The target was NHP2-like protein 1.

Target sequence: LPYPTTTTHTHAHRDVEQEVNPKAYPLADAQLSKTILDLVQQASNYKQLRKGANEATKTLNRGLAEFIVMAADAEPLEIILHLPLLCEDKNVPYVFVRSKQALGRACGVSRPVIATSVTIKEGSQLKPQIQSIQQAIERLLV

Starting antibody Fv, numbered sequentially along each chain: VH: EVQLVESGGGLVQPGGSLRLSCAASGFTIKDHRMSWVRQAPGKGLEWVATIGGRYRRKYYLDSVKGRFTISRDSSKNTLYLQMNSLRAEDTAVYYCAPTSVEAFDYWGQGTLVTVSS VL: DIQMTQSPSSLSASVGDRVTITCKASQNVNYLFAWYQQKPGKAPKTLIYLNDKLQTGVPSRFSGSGSGTDFTLTISSLQPEDFATYFCLQLVFFEVTFGQGTKVEIK

Computed backbone of the complex, before any changes:
Amino acid sequence: LPYPTTTTHTHAHRDVEQEVNPKAYPLADAQLSKTILDLVQQASNYKQLRKGANEATKTLNRGLAEFIVMAADAEPLEIILHLPLLCEDKNVPYVFVRSKQALGRACGVSRPVIATSVTIKEGSQLKPQIQSIQQAIERLLV
Amino acid sequence: EVQLVESGGGLVQPGGSLRLSCAASGFTIKDHRMSWVRQAPGKGLEWVATIGGRYRRKYYLDSVKGRFTISRDSSKNTLYLQMNSLRAEDTAVYYCAPTSVEAFDYWGQGTLVTVSS
Amino acid sequence: DIQMTQSPSSLSASVGDRVTITCKASQNVNYLFAWYQQKPGKAPKTLIYLNDKLQTGVPSRFSGSGSGTDFTLTISSLQPEDFATYFCLQLVFFEVTFGQGTKVEIK
């Protein structure tokens, strides 16, 4: 299991997007983030994606969510913090990526997106990739 | 029938330890987010700790972090709170409950912990 | 941290009265808001969850409303069994924050 590593950057001025609220947990590393965002883009193309915190909430309540992706730089973060709670209650994997801009691009829109739901679709060609991502997220949530 | 029974409370000196138990029947505790909530005599409710259902993530009130440990034993369907380095302000009735956003309205009857010289 | 401020801290009312209790959160808690009832010597009991949904077995005279930071519990016609202390709470993350309570007493 990966351990979080505290890295001290004594002199670098980090821009606001690099400061991560501890409540944005679990946070995907760069490699996993790329894989997640690629799958989000494919889910959009296969019409297996809902965008926005309200739409994600609806899919969770209806039992339609495969996993939830959130942006750690949502401002304020509190507007999406009910999603981890719902995911735990519904046994749905969830993960944060760093950038709402990147998530928006993966969703195929020109604006930031702070939460998405990759949805269940019977016979989906994406099922192997979805299952792989679900397993990767579950290892982070241990 | 759903039932939660807390036990393990008692009188203890400051600096001492107690282990609280919450035995559940009628549902499987590993499937639910479970919490300990306490109430000092004559005071309001205060959340103490939570353990996640599926993922077993643990969360604590800042003032108990490092002193208290929430855990569960799925084979006994029992939730625990190990309390170390007890202080007078920890004196309270301790309740266990599922703390889901869905309605799940079962609380135990509570177990009294008194920390006094 | 999110603070929950209830008003009033106590009130006196007669059977049949309409009772309103308010709760203000220091930050937006969306709909992750609940109301609990507690009688002396008893564990708390959920009345309202997810802001406005009635728990099973709770009479329809109880209702919850509001959004964001301002929330209200209403008892439309107070009954003898409703004299109790009422708490609001929020579940923004895995942390729970309770209001200080509102005691509803017989006038």

All structures and binding effects were computational predictions, with nothing measured experimentally.

## Heavy 53

The first variant changed heavy Gly53 to Lys in CDR-H2, where the glycine only grazed the target's Glu88. The modelled interface improved, and this became the current lead. The lysine lay against Glu88 and hydrogen-bonded to it and to target Asn91. A long, polar side chain probably made use of space that glycine had left empty.

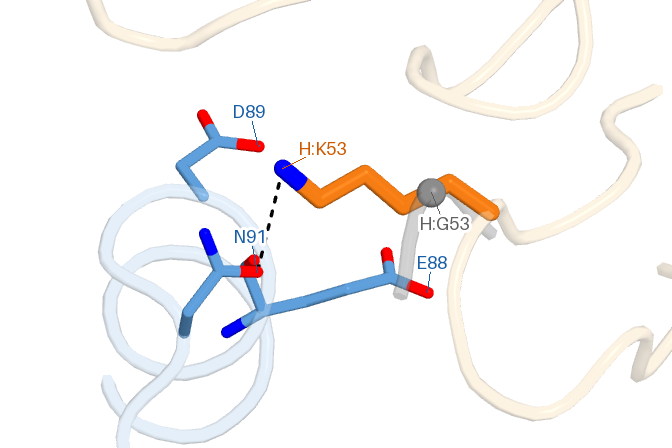
Heavy Gly53 to Lys near target Glu88, Asp89 and Asn91, with the old side chain gray, the new one orange and target residues blue. Here and below, any dashes link polar atoms that lie close in one sampled model; a bond that most other predictions lack is treated as absent in the text.

## Light 91 and 94

In CDR-L3, light Leu91 went to Trp and light Phe94 to Ile. Both had rested on the target's helical Leu85, and the phenylalanine also covered target Pro84 and Glu88. The result was a predicted loss. Tryptophan found no new partner, while isoleucine only brushed Leu85. Losing the broad ring was a plausible cause, though the changes were not separated.

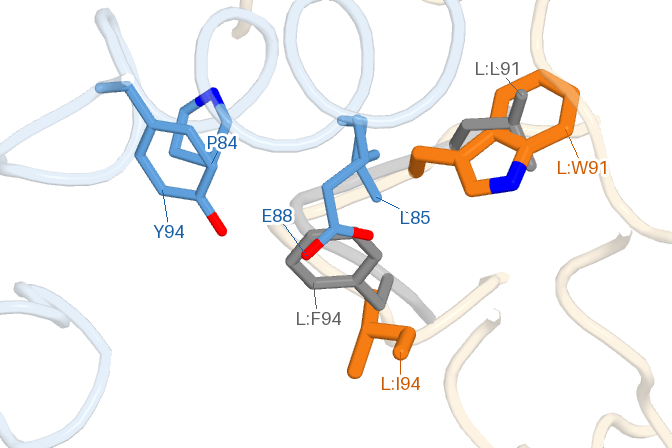
Light Leu91 to Trp and Phe94 to Ile, with target Pro84, Leu85 and Glu88.

## Heavy 54 and light 93

Next came heavy Arg54 to Lys and light Phe93 to Leu. The arginine had engaged target Glu88, Asn91 and Glu138; the phenylalanine had lain against target Lys23, Leu81 and Pro84. This pair was predicted to destabilize the complex greatly. Lysine kept only the Glu138 salt bridge, and leucine made just glancing contacts. Preserving charge and hydrophobicity apparently could not make up for the altered shapes.

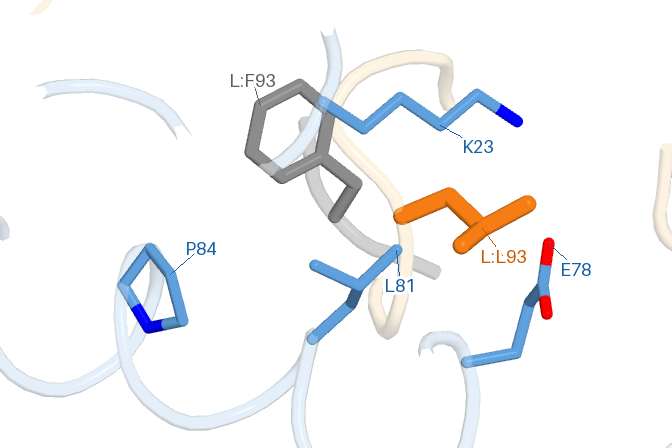
Light Phe93 to Leu, with target Lys23, Leu81 and Pro84.

## Heavy 52 and 101

This variant changed heavy Gly52 to Ser and heavy Val101 to Thr. The glycine had skimmed target Glu88, while the CDR-H3 valine touched target Leu85, Leu86 and Asp89, bonding to the last through its backbone. A predicted gain made this the current lead. Serine remained peripheral. Threonine gave up Leu86 but added a hydrogen bond to Asp89, so a hydroxyl beside that carboxylate may have helped.

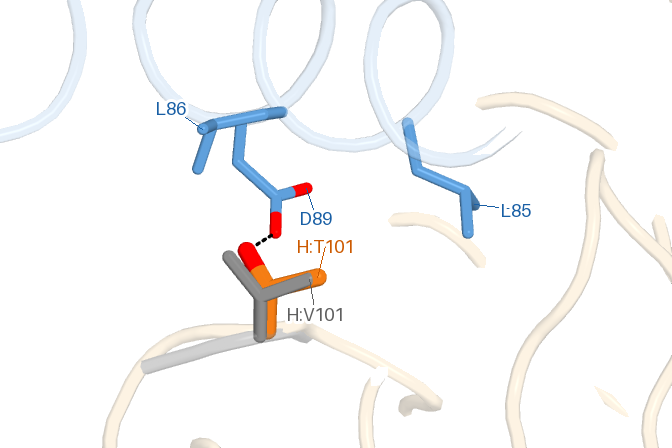
Heavy Val101 to Thr, with target Leu85, Leu86 and Asp89.

## Heavy 54 and 57

Here the changes were heavy Arg54 to Phe and heavy Arg57 to Lys. The former had a backbone bond to target Glu88 and a salt bridge to target Glu138; the latter leaned on target Tyr25. The variant was predicted to stabilize the complex and took over as the current lead.

The new ring spread across target Glu88, Asn91, Val92 and Pro93, while lysine stayed on Tyr25. Neighbouring heavy Tyr55 gained contacts with target Pro26 and Ile137 and a bond to the backbone of target Tyr94. This wider packing probably outweighed the lost salt bridge.

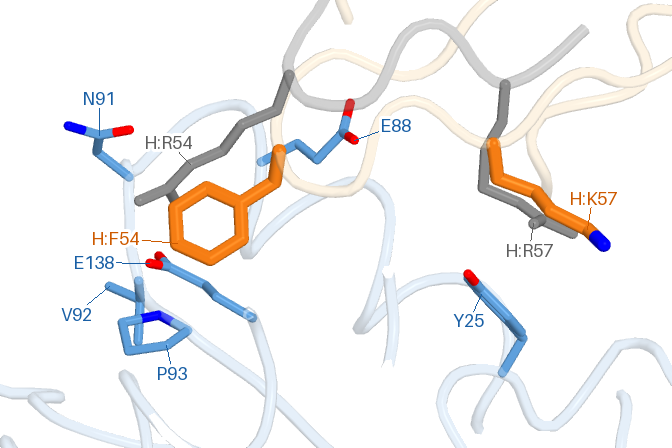
Heavy Arg54 to Phe and Arg57 to Lys, with target Tyr25, Asn91, Pro93 and Glu138.

## Heavy 54 and light 93 again

The following variant paired heavy Phe54 to Tyr with light Phe93 to Met. The first ring had covered target Glu88 and Asn91 through Pro93, the second target Lys23 and Leu81. The modelled interface deteriorated. Tyrosine kept its predecessor's contacts and added a hydrogen bond to target Gln134, while methionine lost Leu81. Either that loss or the cost of desolvating a hydroxyl could have been responsible.

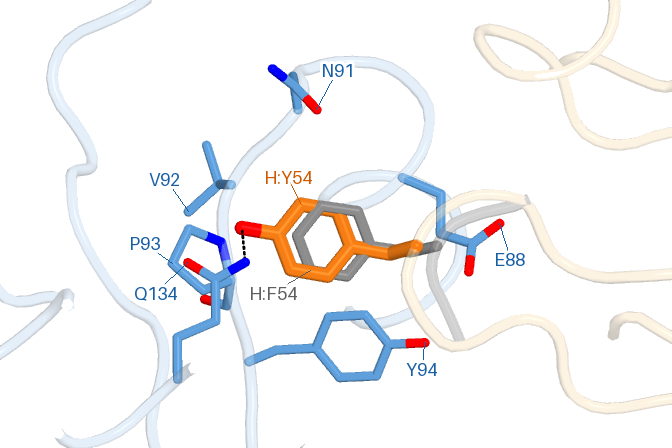
Heavy Phe54 to Tyr, with target Asn91, Pro93 and Gln134.

## Light 30 and 92

Light Asn30 went to Leu in CDR-L1, and light Val92 to Tyr in CDR-L3. The asparagine had scarcely reached target His82, and the valine had no consistent partner. Superior by the score, this variant became the current lead.

Both new side chains settled against His82. Tyrosine also hydrogen-bonded to it and to the backbone of target Glu78 and Ile79, and light Tyr31 gained a bond to target Asn61. Two underused positions now gripped the target's helical surface, which likely explained the advantage.

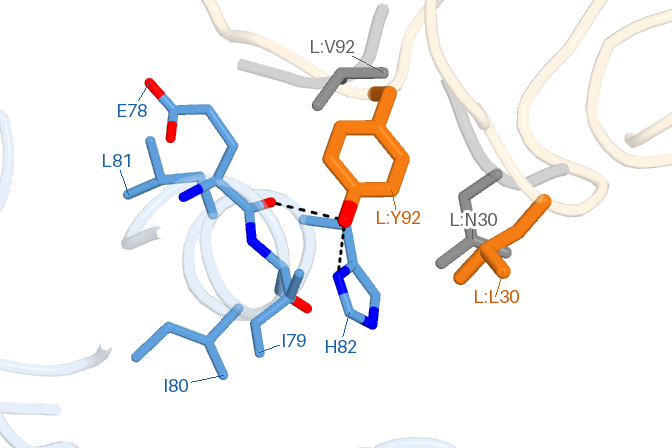
Light Asn30 to Leu and Val92 to Tyr, with target Glu78, Ile79 and His82.

## Light 93

Light Phe93 to Met was then tried alone, replacing a ring that now sat on target Glu78 and Leu81. The prediction was essentially unchanged, and the current lead stayed. Methionine kept Leu81 and exchanged Glu78 for target Lys23, so a flexible hydrophobic chain seemed adequate. That cast some suspicion on heavy Tyr54 in the earlier pair, although the background had since changed.

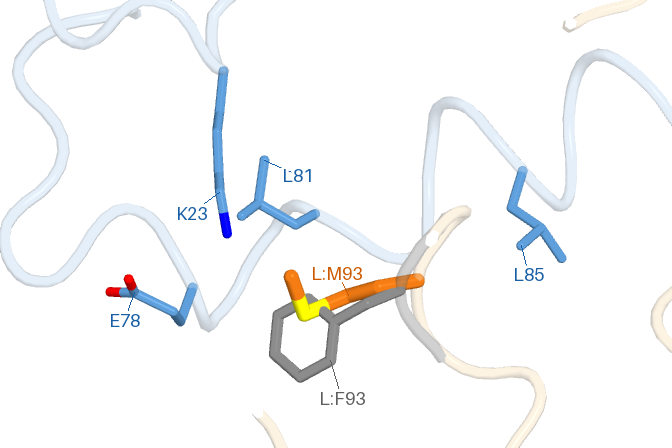
Light Phe93 to Met, with target Lys23, Glu78 and Leu81.

## Heavy 100

In CDR-H3, heavy Ser100 to Asn replaced a residue hydrogen-bonded to target Asp89. There was no clear predicted gain or loss, and the change was not kept. Asparagine hardly met Asp89, but heavy Thr101 now pressed against that aspartate. The serine's bond was perhaps dispensable because other residues already held it.

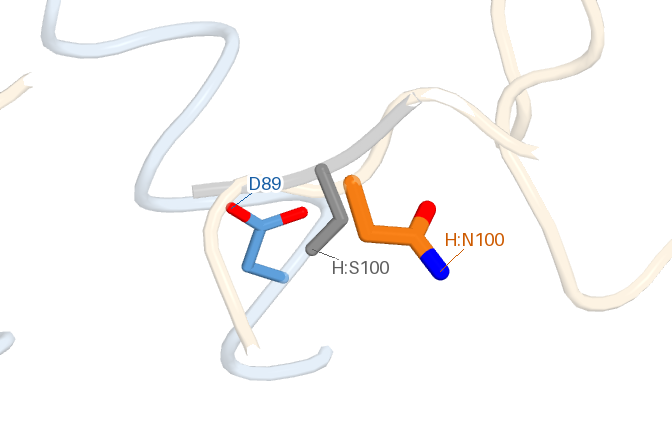
Heavy Ser100 to Asn, with target Asp89.

## Light 92 and 94

This variant combined light Tyr92 to Leu with light Phe94 to Ile. The tyrosine had bonded to target Glu78, Ile79 and His82, and the phenylalanine had spanned target Pro84, Leu85 and Glu88. A large predicted loss followed. Leucine still touched His82 but had no side-chain group for hydrogen bonding, and isoleucine reached only Leu85. Branched aliphatic residues seemed poor substitutes for this pair of rings.

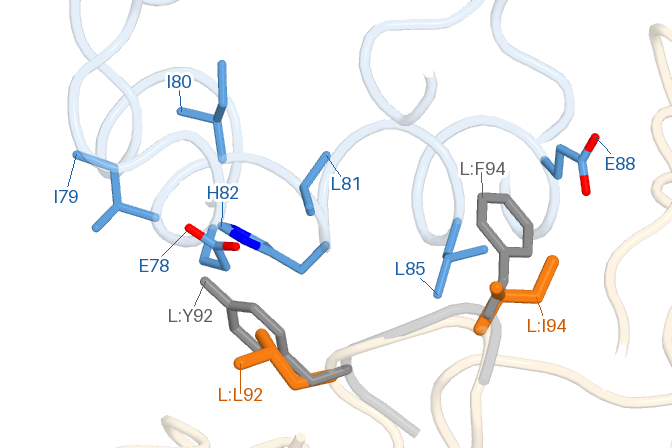
Light Tyr92 to Leu and Phe94 to Ile, with target Glu78, Ile79, His82 and Leu85.

## Heavy 55 and light 30

The next changes were heavy Tyr55 to Asp and light Leu30 to Phe. The tyrosine had nestled among target Tyr25, Pro26, Tyr94, Ile137 and Leu141, while the leucine rested on target His82. The variant was far inferior by the score, and it could not be placed reliably on the target. With no trustworthy contacts, the cause stayed uncertain. A short, charged residue would suit that largely hydrophobic patch poorly, but the bulkier light Phe30 might also have interfered.

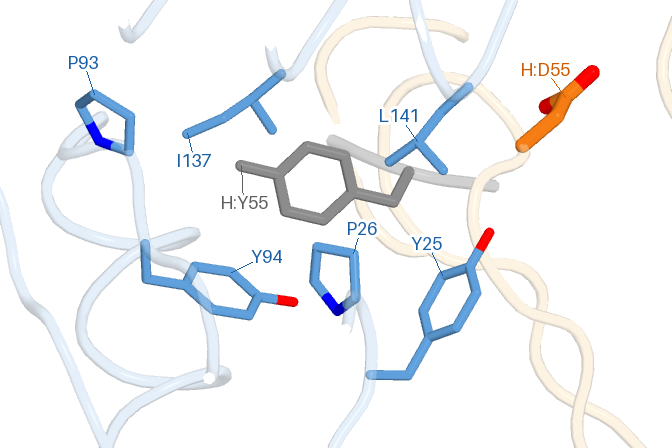
Heavy Tyr55 to Asp, laid onto the earlier design's pose, with target Tyr25, Pro26, Tyr94, Ile137 and Leu141.

## Heavy 57 and light 95

Heavy Lys57 went to Val and light Glu95 to Asp. The lysine had lain on target Tyr25, and the glutamate had been just within reach of target Lys23. Together they were predicted to destabilize the complex. Valine still met Tyr25, while the shorter aspartate had no lasting contact. These small differences did not clearly explain the result.

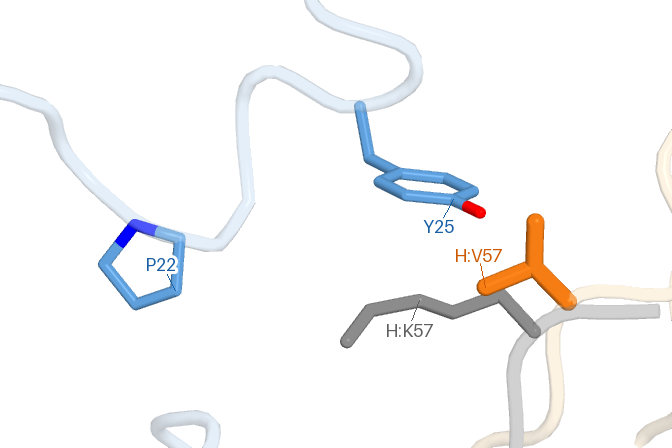
Heavy Lys57 to Val, with target Pro22 and Tyr25.

## Light 31 and 32

In CDR-L1, light Tyr31 to Ile accompanied light Leu32 to Val. The tyrosine had hydrogen-bonded to target Asn61, and the leucine had touched target His82. The modelled interface deteriorated. Isoleucine found His82 and target Leu86, but valine lost contact, and light Tyr92 lost its bonds to the target's backbone. The smaller side chains may have let the light chain shift out of position.

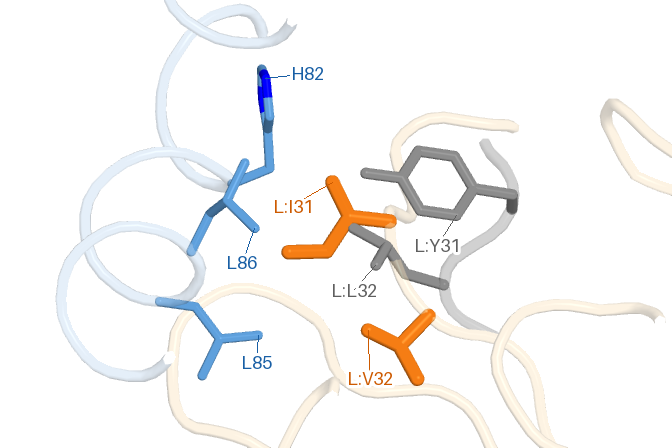
Light Tyr31 to Ile and Leu32 to Val, with the old binder laid onto the new pose beside target His82, Leu85 and Leu86.

## Heavy 54

A single change, heavy Phe54 to Arg, restored the starting residue in place of a ring that covered target Glu88 and Asn91 through Tyr94. The outcome was a predicted loss. Arginine regained the salt bridge to target Glu138 but gave up Asn91 and Val92. This isolated the preference for phenylalanine, probably because packing on the target's loop was worth more than the charge pair.

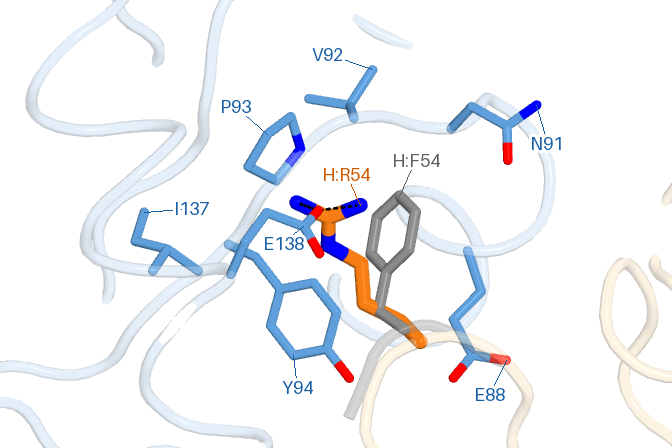
Heavy Phe54 to Arg, with target Asn91, Val92, Pro93 and Glu138.

## What the target wanted

The best design overall was the seventh variant, with a confidently modelled interface and a large predicted gain over the start. It carried heavy Ser52, Lys53, Phe54, Lys57 and Thr101, plus light Leu30 and Tyr92.

Final sequence: VH: EVQLVESGGGLVQPGGSLRLSCAASGFTIKDHRMSWVRQAPGKGLEWVATISKFYRKKYYLDSVKGRFTISRDSSKNTLYLQMNSLRAEDTAVYYCAPTSTEAFDYWGQGTLVTVSS VL: DIQMTQSPSSLSASVGDRVTITCKASQNVLYLFAWYQQKPGKAPKTLIYLNDKLQTGVPSRFSGSGSGTDFTLTISSLQPEDFATYFCLQLYFFEVTFGQGTKVEIK

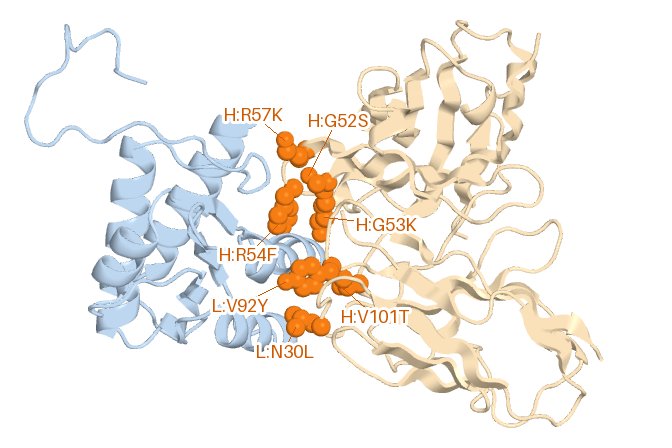
The final complex, with the target pale blue, the binder pale orange and side chains that differ from the start as orange spheres.

The predictions favored polar partners for the target's Glu88, Asp89 and Lys90, supplied by heavy Arg33, Lys53, Thr101 and Glu102. Beside these they favored aromatic rings: heavy Phe54 on the target's Asn91 to Pro93 loop, heavy Tyr55 in the hydrophobic patch, and light Phe94 over target Pro84 and Leu85. Around target His82, they favored leucines at light 30 and 32 and a hydrogen-bonding tyrosine at light 92, with light Tyr31 reaching target Asn61.

Light 93 tolerated methionine in the best design, and heavy 100 tolerated asparagine. The predictions argued against arginine at heavy 54, and against replacing the rings at heavy 55 or light 31, 92 and 94 with smaller side chains, though the evidence at those four positions came from paired changes.